User: The target is a nucleotidyltransferase family protein from Alphaproteobacteria; the stretch used may be one domain of it.
Target sequence: MMITNEPLIRSFLMLSDALVATSDDWWVIGSAAVALHGGQVGHLKDIDVLMSARDADALIKQVGATRGEPDRSEQFRSQVFGVWNAPPVPVEVFGGFRLATDDGWKDVAFSSREAVKIGAATLFIPSKSDLIAVLHTFGRPKDLGRAALLVG
Starting binder sequence: SEEEERELEELVEKLEALLDEQGPGGSESPRDLLARAIEAAPGLNALSVVEEFHDVVEDAAARDPAYRPLDKALGPVYVEFVEEQQARQ

Predicted structure:
Amino acid sequence: MMITNEPLIRSFLMLSDALVATSDDWWVIGSAAVALHGGQVGHLKDIDVLMSARDADALIKQVGATRGEPDRSEQFRSQVFGVWNAPPVPVEVFGGFRLATDDGWKDVAFSSREAVKIGAATLFIPSKSDLIAVLHTFGRPKDLGRAALLVG
Amino acid sequence: SEEEERELEELVEKLEALLDEQGPGGSESPRDLLARAIEAAPGLNALSVVEEFHDVVEDAAARDPAYRPLDKALGPVYVEFVEEQQARQ
């Protein structure tokens, strides 16, 4: 599947450029990752990026993103959160992202990392199976709907 | 783009009005309410409308606990809708 939305493509280029010097692996997740896997997502309101707390803090400073707090959830938290509004599709940065489990809070990270080329941008996403698994674990209706888009 | 942002704002306003008319204790089933949301925006992609309406209900439930039962009930219906659309494609 080919992404043809020009504002989204420009946002991916800006993101890739900003993340060229990160210390740790990062992933696009959420609806944008579904789109990069070829899923037929609707309107993309933002691009969610999962990264280390240190890289998220550095990115926020580098691009002048607005530091804040993500929506509170019993299920997940971030050590660092910021919103970068300069791209046409805003980027939300989740540094040190954790998920509540029966054994306490666990860092979210993937054993997979796939490169996707969008124009000159290189973006990293979890494998389809890892993305489906994490979406099911998040378990919100929108996450389950996103997982369903990947199965088709 | 500014035009896409304006269209989204208009959609959100329509969906908020629909939710306000029903209230948290409305008698319509979640499935029928979702169908009404789609009908309120007939020129737009149904999956986009349904996802946006779900966001509107989530926001309402965050501000007013009376909407939490509706928010919880809408989730499975939304997932079922997405699965049905994928099966048709």
Every structure and every verdict on binding discussed here is computed from a model, not measured. Take a first mutant with two changes, E51W and D55S. Could you say whether the binder is then predicted to attach to the target better than before?

Advisor: No, it is predicted to attach less well. Both positions lie on the binder's helix 3. In the starting design, E51 forms a salt bridge with the target's R146, and D55 forms salt bridges with the target's K45 and K142. Neither tryptophan nor serine carries a negative charge, so the likely cost is the loss of those charge pairs. The model finds no dependable placement for the mutant, and the two changes can't be judged separately. The starting design stays the parent sequence.

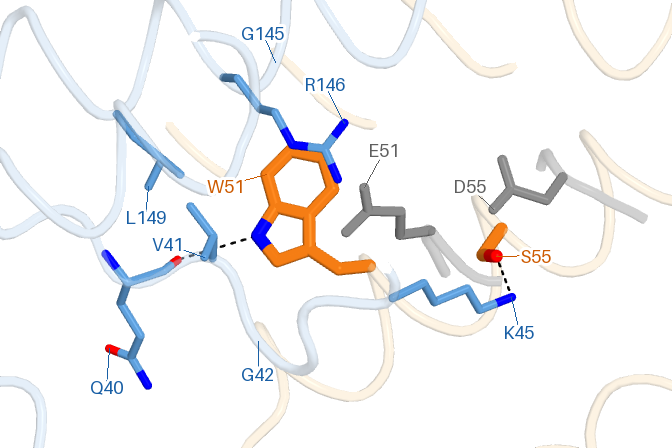
Close-up of E51W and D55S with target residues Q40, V41, G42, K45, G145, R146 and L149; the old side chains are gray, the new ones orange and the target's residues blue. Throughout, dashed lines are the polar contacts of just the one model drawn; the text counts only contacts that most of the models share.

User: Would a mutant combining E58W on helix 3 with V82A on helix 4 be preferred over the parent sequence for engaging the target?

Advisor: No, the parent sequence is predicted to bind better. In the parent, E58 pairs its negative charge with the target's K142, while V82 sits against A148 and L149 of the target. Tryptophan can't form that salt bridge, and alanine offers less greasy surface than valine. Either loss could hurt, but the changes come together and the mutant's docking is too uncertain to show which matters. The parent is unchanged.

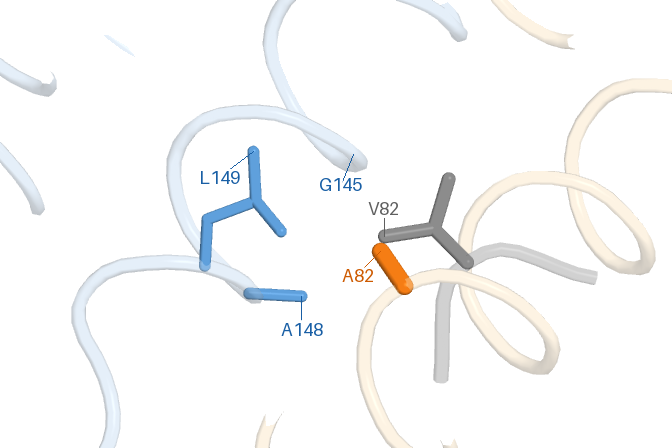
Close-up of V82A with target residues G145, A148 and L149.

User: Does the binder bind the target better with Y78L, a single change on helix 4?

Advisor: No, the prediction is much worse. Y78 rests on the target's G145 in the parent sequence. Leucine is also greasy, but it lacks the aromatic ring, and that broad, flat surface is probably what this spot misses. With leucine there, the model no longer commits to one way of docking, so no replacement contact can be read. The parent stays as it was.

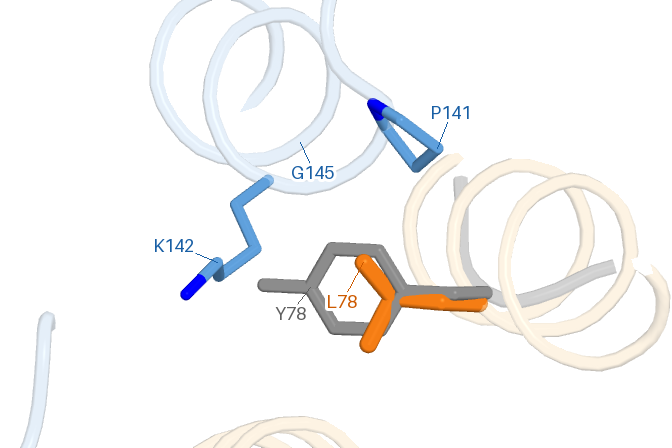
Close-up of Y78L with target residues P141, K142 and G145.

User: Now E83P, further along helix 4. Is the binder predicted to attach to the target better than before?

Advisor: No, it is predicted to attach far less well. E83 has only a marginal contact with the target's A148, so losing the glutamate side chain hardly explains so large a drop. The likelier reason lies within the binder: proline disrupts helices, and this helix also carries Y78, V79, V82 and Q86 to the target. The mutant's docked position is unreliable, and the parent sequence is kept.

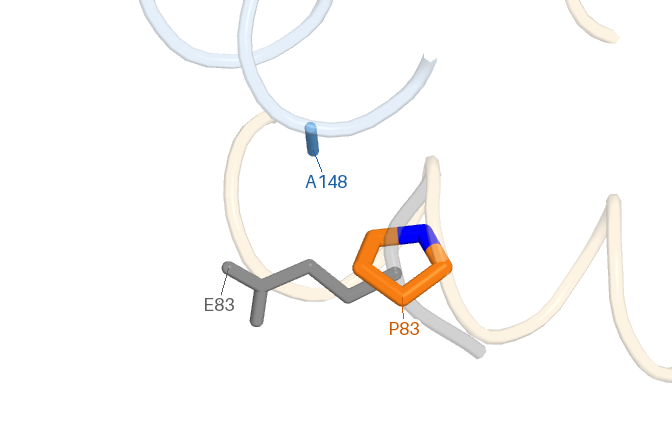
Close-up of E83P with target residue A148.

User: Would the mutant with E51S on helix 3 and Q86D on helix 4 be preferred over the parent sequence?

Advisor: No, the parent is predicted to bind much better. There, E51 makes its salt bridge with the target's R146, and Q86 both packs against L149 and hydrogen-bonds to that residue's backbone. Serine is short and uncharged, so it can't keep the salt bridge; aspartate is shorter than glutamine and brings a negative charge. The model can't place this mutant with confidence, and the pair doesn't reveal which change does more harm. The parent remains.

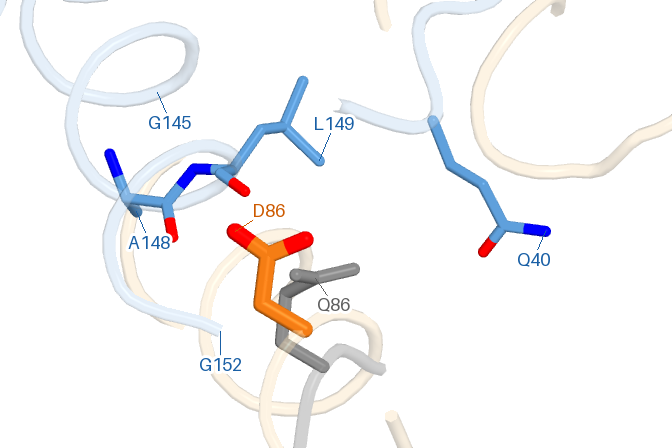
Close-up of Q86D, laid onto the earlier design's pose, with target residues Q40, G145, A148, L149 and G152.

User: Does the binder bind the target better with H54W on helix 3?

Advisor: Yes, it is predicted to bind better. H54 packs on the target's P141; W54 covers both P141 and the neighboring K142. Tryptophan's larger, greasier surface probably suits this patch. Elsewhere, the binder's L47 now touches V41 and L149 of the target, while E51 loses its salt bridge with R146, so that charge pair doesn't seem essential. H54W is carried forward, and the parent sequence now has W54.

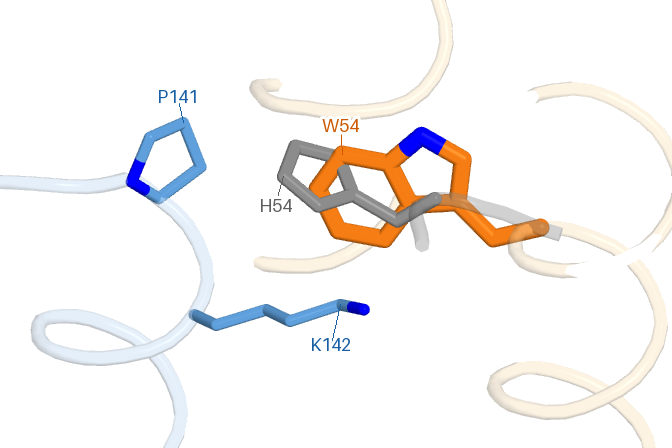
Close-up of H54W with target residues P141 and K142.

User: With W54 in place, what about E51D? Is the binder predicted to attach better than the new parent?

Advisor: No, it is predicted to attach less well. In this parent, E51 only grazes the target's G42 and H43; D51 grazes G42 and K142 instead. The negative charge is preserved, so charge alone can't account for the result. Aspartate is one carbon shorter, and reduced reach may be the problem, though contacts this faint don't prove it. E51 stays.

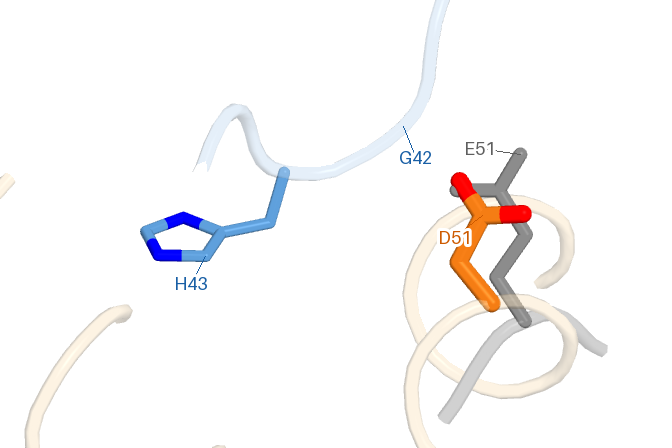
Close-up of E51D with target residues G42 and H43.

User: Would a mutant with S48T, also on helix 3, be preferred over the parent sequence for engaging the target?

Advisor: Yes, the mutant is predicted to bind better. In the parent, S48 makes only slight contact with G42 and H43 of the target. T48 forms a hydrogen bond to the backbone of H43. Threonine keeps serine's hydroxyl and adds a methyl group, so it can offer both a polar group and a little more surface, which probably helps beside this loop. S48T is carried forward alongside W54.

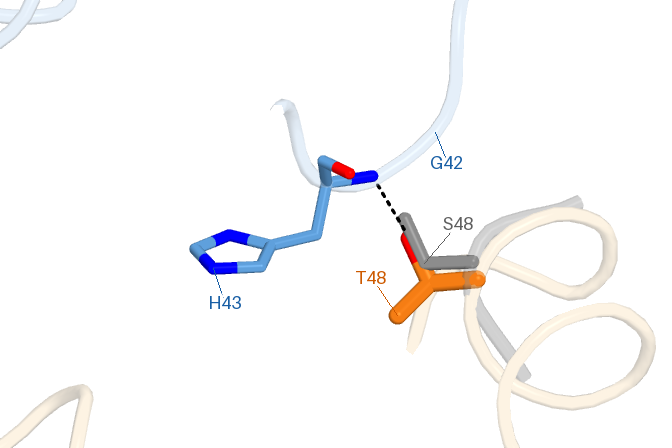
Close-up of S48T with target residues G42 and H43.

User: Position 86 comes up again, this time alone. Does the binder bind the target better with Q86K?

Advisor: No, it is predicted to bind far worse. Q86 hydrogen-bonds to the backbone of the target's L149 and V151 and packs on L149. K86 still finds a hydrogen bond and a packing contact, but both are now with A148, and the binder's L47 also loses its touch on L149. Lysine is long enough to reach, so its positive charge may be what fits poorly beside greasy L149. The parent keeps Q86.

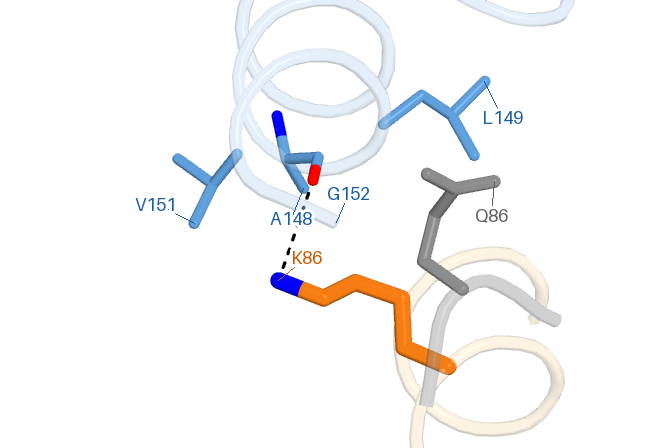
Close-up of Q86K with target residues A148, L149, V151 and G152.

User: Y78L was tried on the starting design. In the present parent, with T48 and W54, is it predicted to attach better than before?

Advisor: No, it is again predicted to attach far less well. Y78 now lies against both K142 and G145 of the target, and the leucine mutant once more has no trustworthy docked position. The changes at 48 and 54 don't make leucine acceptable, which fits the idea that the aromatic ring matters here. The parent sequence is unchanged.

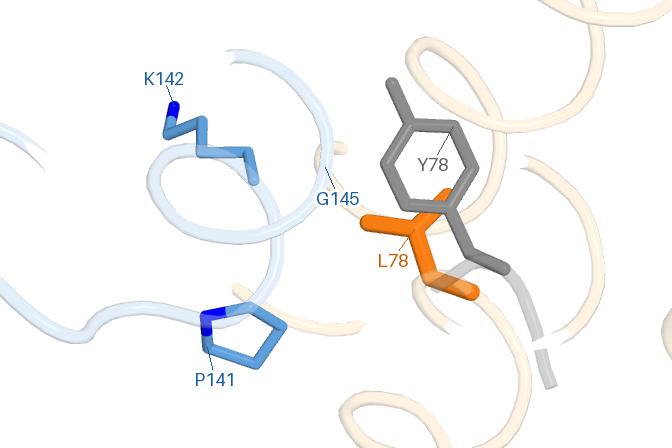
Close-up of Y78L in the later parent, with target residues P141, K142 and G145.

User: Would a mutant with W54V on helix 3 and D71R on helix 4 be preferred over the parent sequence?

Advisor: Yes, the mutant is predicted to bind better. V54 still packs on the target's P141 and K142, as W54 did, so a smaller greasy side chain can also serve there. D71 has no steady contact with the target, whereas the longer R71 reaches P141. E51 gains contact with G42, including a hydrogen bond to its backbone, but D55 and E58 lose their salt bridges with K142. The changes were made together, so neither can take the credit. Both are carried forward.

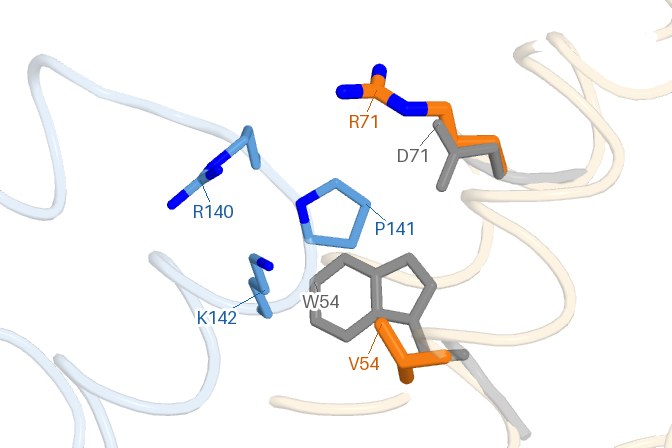
Close-up of W54V and D71R, with the old binder laid onto the new pose, and target residues R140, P141 and K142.

User: Does the binder bind the target better with E51Y?

Advisor: No, the prediction is far worse. In the parent sequence, E51 now packs on G42 and hydrogen-bonds to the backbone of both G42 and H43 of the target. Tyrosine is bulkier and has no negative charge, so it probably can't take over glutamate's role at this loop. The model gives no reliable docked arrangement to show where it goes instead. E51 is kept.

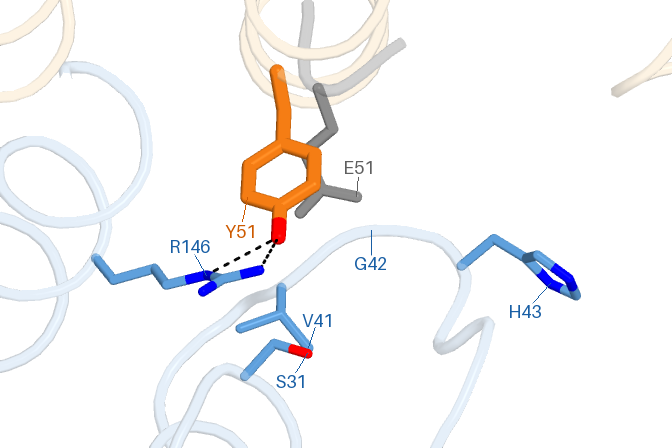
Close-up of E51Y with target residues S31, V41, G42, H43 and R146.

User: Next is V79F on helix 4. Is the binder predicted to attach to the target better than before?

Advisor: No, it is predicted to attach much less well. V79 nestles against L144 and A148 of the target. Phenylalanine is greasy too, so greasiness alone isn't enough; its extra bulk is the likely difficulty, though the mutant can't be docked confidently enough to show a clash. The parent keeps V79.

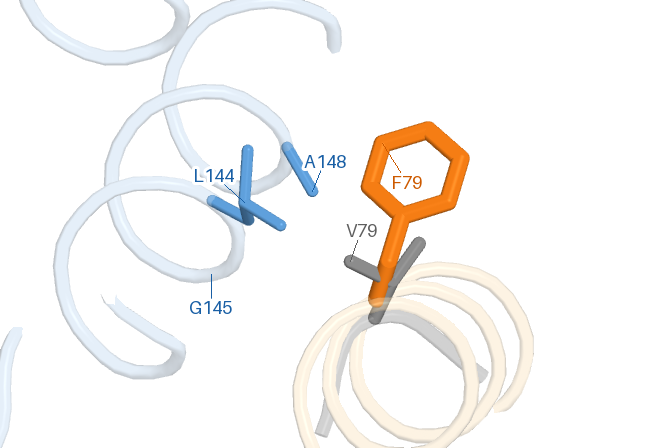
Close-up of V79F with target residues L144, G145 and A148.

User: Would the Y78Q mutant be preferred over the parent sequence for engaging the target?

Advisor: No, the parent is predicted to bind far better. Y78 packs on K142 and G145 of the target, but Q78 holds on to G145 alone. Contacts are also lost elsewhere: the binder's L47 leaves Q40, and E51 loses its packing on G42 and its hydrogen bond to the backbone of H43. Glutamine is polar and leucine is greasy, yet both do badly here. What they share is the lack of an aromatic ring. Y78 stays.

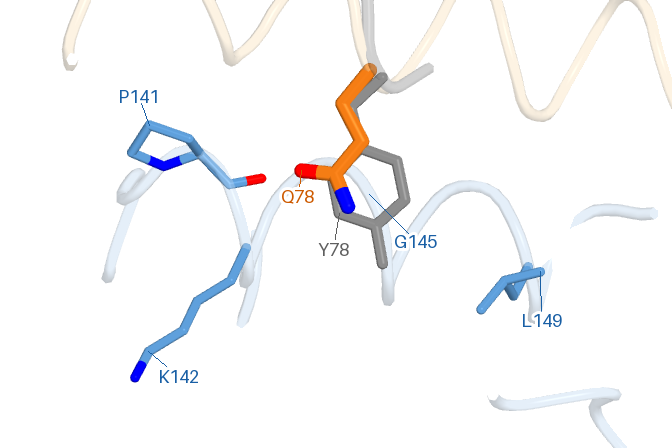
Close-up of Y78Q with target residues P141, K142, G145 and L149.

User: Does the binder bind the target better with L47Q, at the start of the helix 3 contacts?

Advisor: Yes, it is predicted to bind better. L47 packs on Q40, V41, G42 and L149 of the target; Q47 keeps all of these but Q40. Meanwhile, D55 regains its salt bridge with K142. That may help, but the contacts at position 47 itself don't explain the gain. L47Q is carried forward, joining T48, V54 and R71 in the parent.

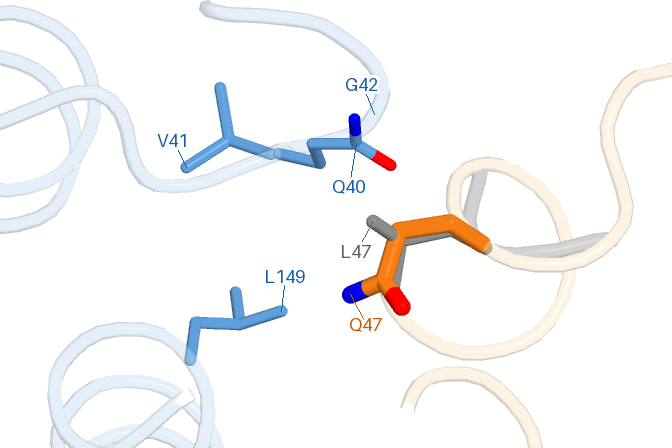
Close-up of L47Q with target residues Q40, V41, G42 and L149.

User: Moving to helix 1, is the binder with L8H predicted to attach to the target better than before?

Advisor: No, about as before. L8 packs on the target's H43, while H8 packs on K45 instead. T48 picks up a contact with H43, but E51 loses its hydrogen bond to that residue's backbone. These gains and losses may roughly cancel. With no predicted advantage, the change isn't carried forward, and L8 remains.

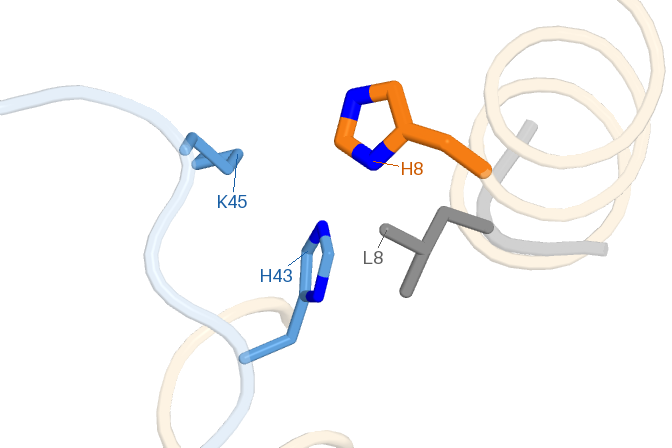
Close-up of L8H with target residues H43 and K45.

User: Would a mutant with E52L on helix 3 be preferred over the parent sequence?

Advisor: No; neither is predicted to bind better. E52 packs on the target's K45 and forms a salt bridge with it, and uncharged L52 loses steady contact altogether. In return, T48 gains a hydrogen bond to the backbone of G42, and E51 packs on V41. Those gains may offset the lost charge pair. The parent keeps E52.

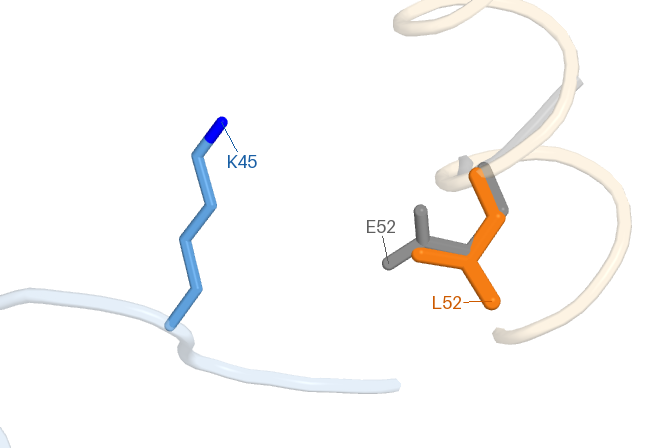
Close-up of E52L with target residue K45.

User: Which sequence is the overall best, and how does it compare with the starting design?

Advisor: It is the parent sequence as it now stands, with L47Q, S48T, H54V and D71R relative to the start. It is predicted to bind far better than the starting design, and the model places its interface with confidence.
Best binder sequence: SEEEERELEELVEKLEALLDEQGPGGSESPRDLLARAIEAAPGLNAQTVVEEFVDVVEDAAARDPAYRPLRKALGPVYVEFVEEQQARQ

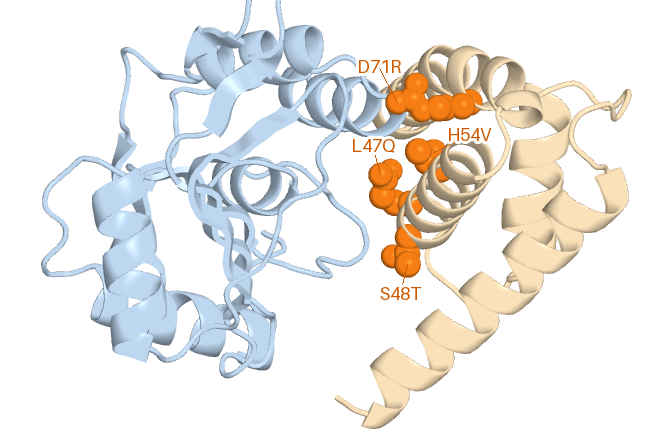
The whole final complex, with the target pale blue, the binder pale orange and the side chains that differ from the start shown as orange spheres.

User: What, then, does this target want from a binder?

Advisor: The predictions favor two neighboring binder helices that split the work. Helix 4 supplies the snug, mostly greasy contacts. At 78 they favor tyrosine against the target's K142 and G145: leucine fails twice and glutamine once. At 79 they favor compact valine against L144 and A148, not bulky phenylalanine. V82 is worth keeping against A148 and L149, though alanine was tried there only together with E58W. At 86, neutral glutamine suits the backbone near L149; lysine does badly alone, and aspartate does badly alongside E51S. Proline at 83 is best avoided, probably because it disturbs the helix.

Helix 3 handles the loop around G42 and H43 and the positive charges nearby. The predictions favor glutamate at 51, since aspartate and tyrosine each do worse alone, and tryptophan and serine do worse in pairs. Threonine at 48 is favored over serine, and glutamine at 47 over leucine. Position 54 wants a greasy side chain over P141 and K142: tryptophan improves on histidine, and valine serves well too, though it arrived with D71R, so the benefit of each is unsettled.

Negative charges at 52, 55 and 58 can pair with the target's K45 or K142, but no single pair looks indispensable. E52L costs nothing overall, and the design improves even when D55 and E58 lose their bridges to K142. Replacing D55 or E58 was tried only in pairs that did worse, so keeping them is the cautious choice. L8 also tolerates change, at least to histidine. Above all, the predictions favor protecting Y78, V79, Q86 and E51 while adjusting the positions around them.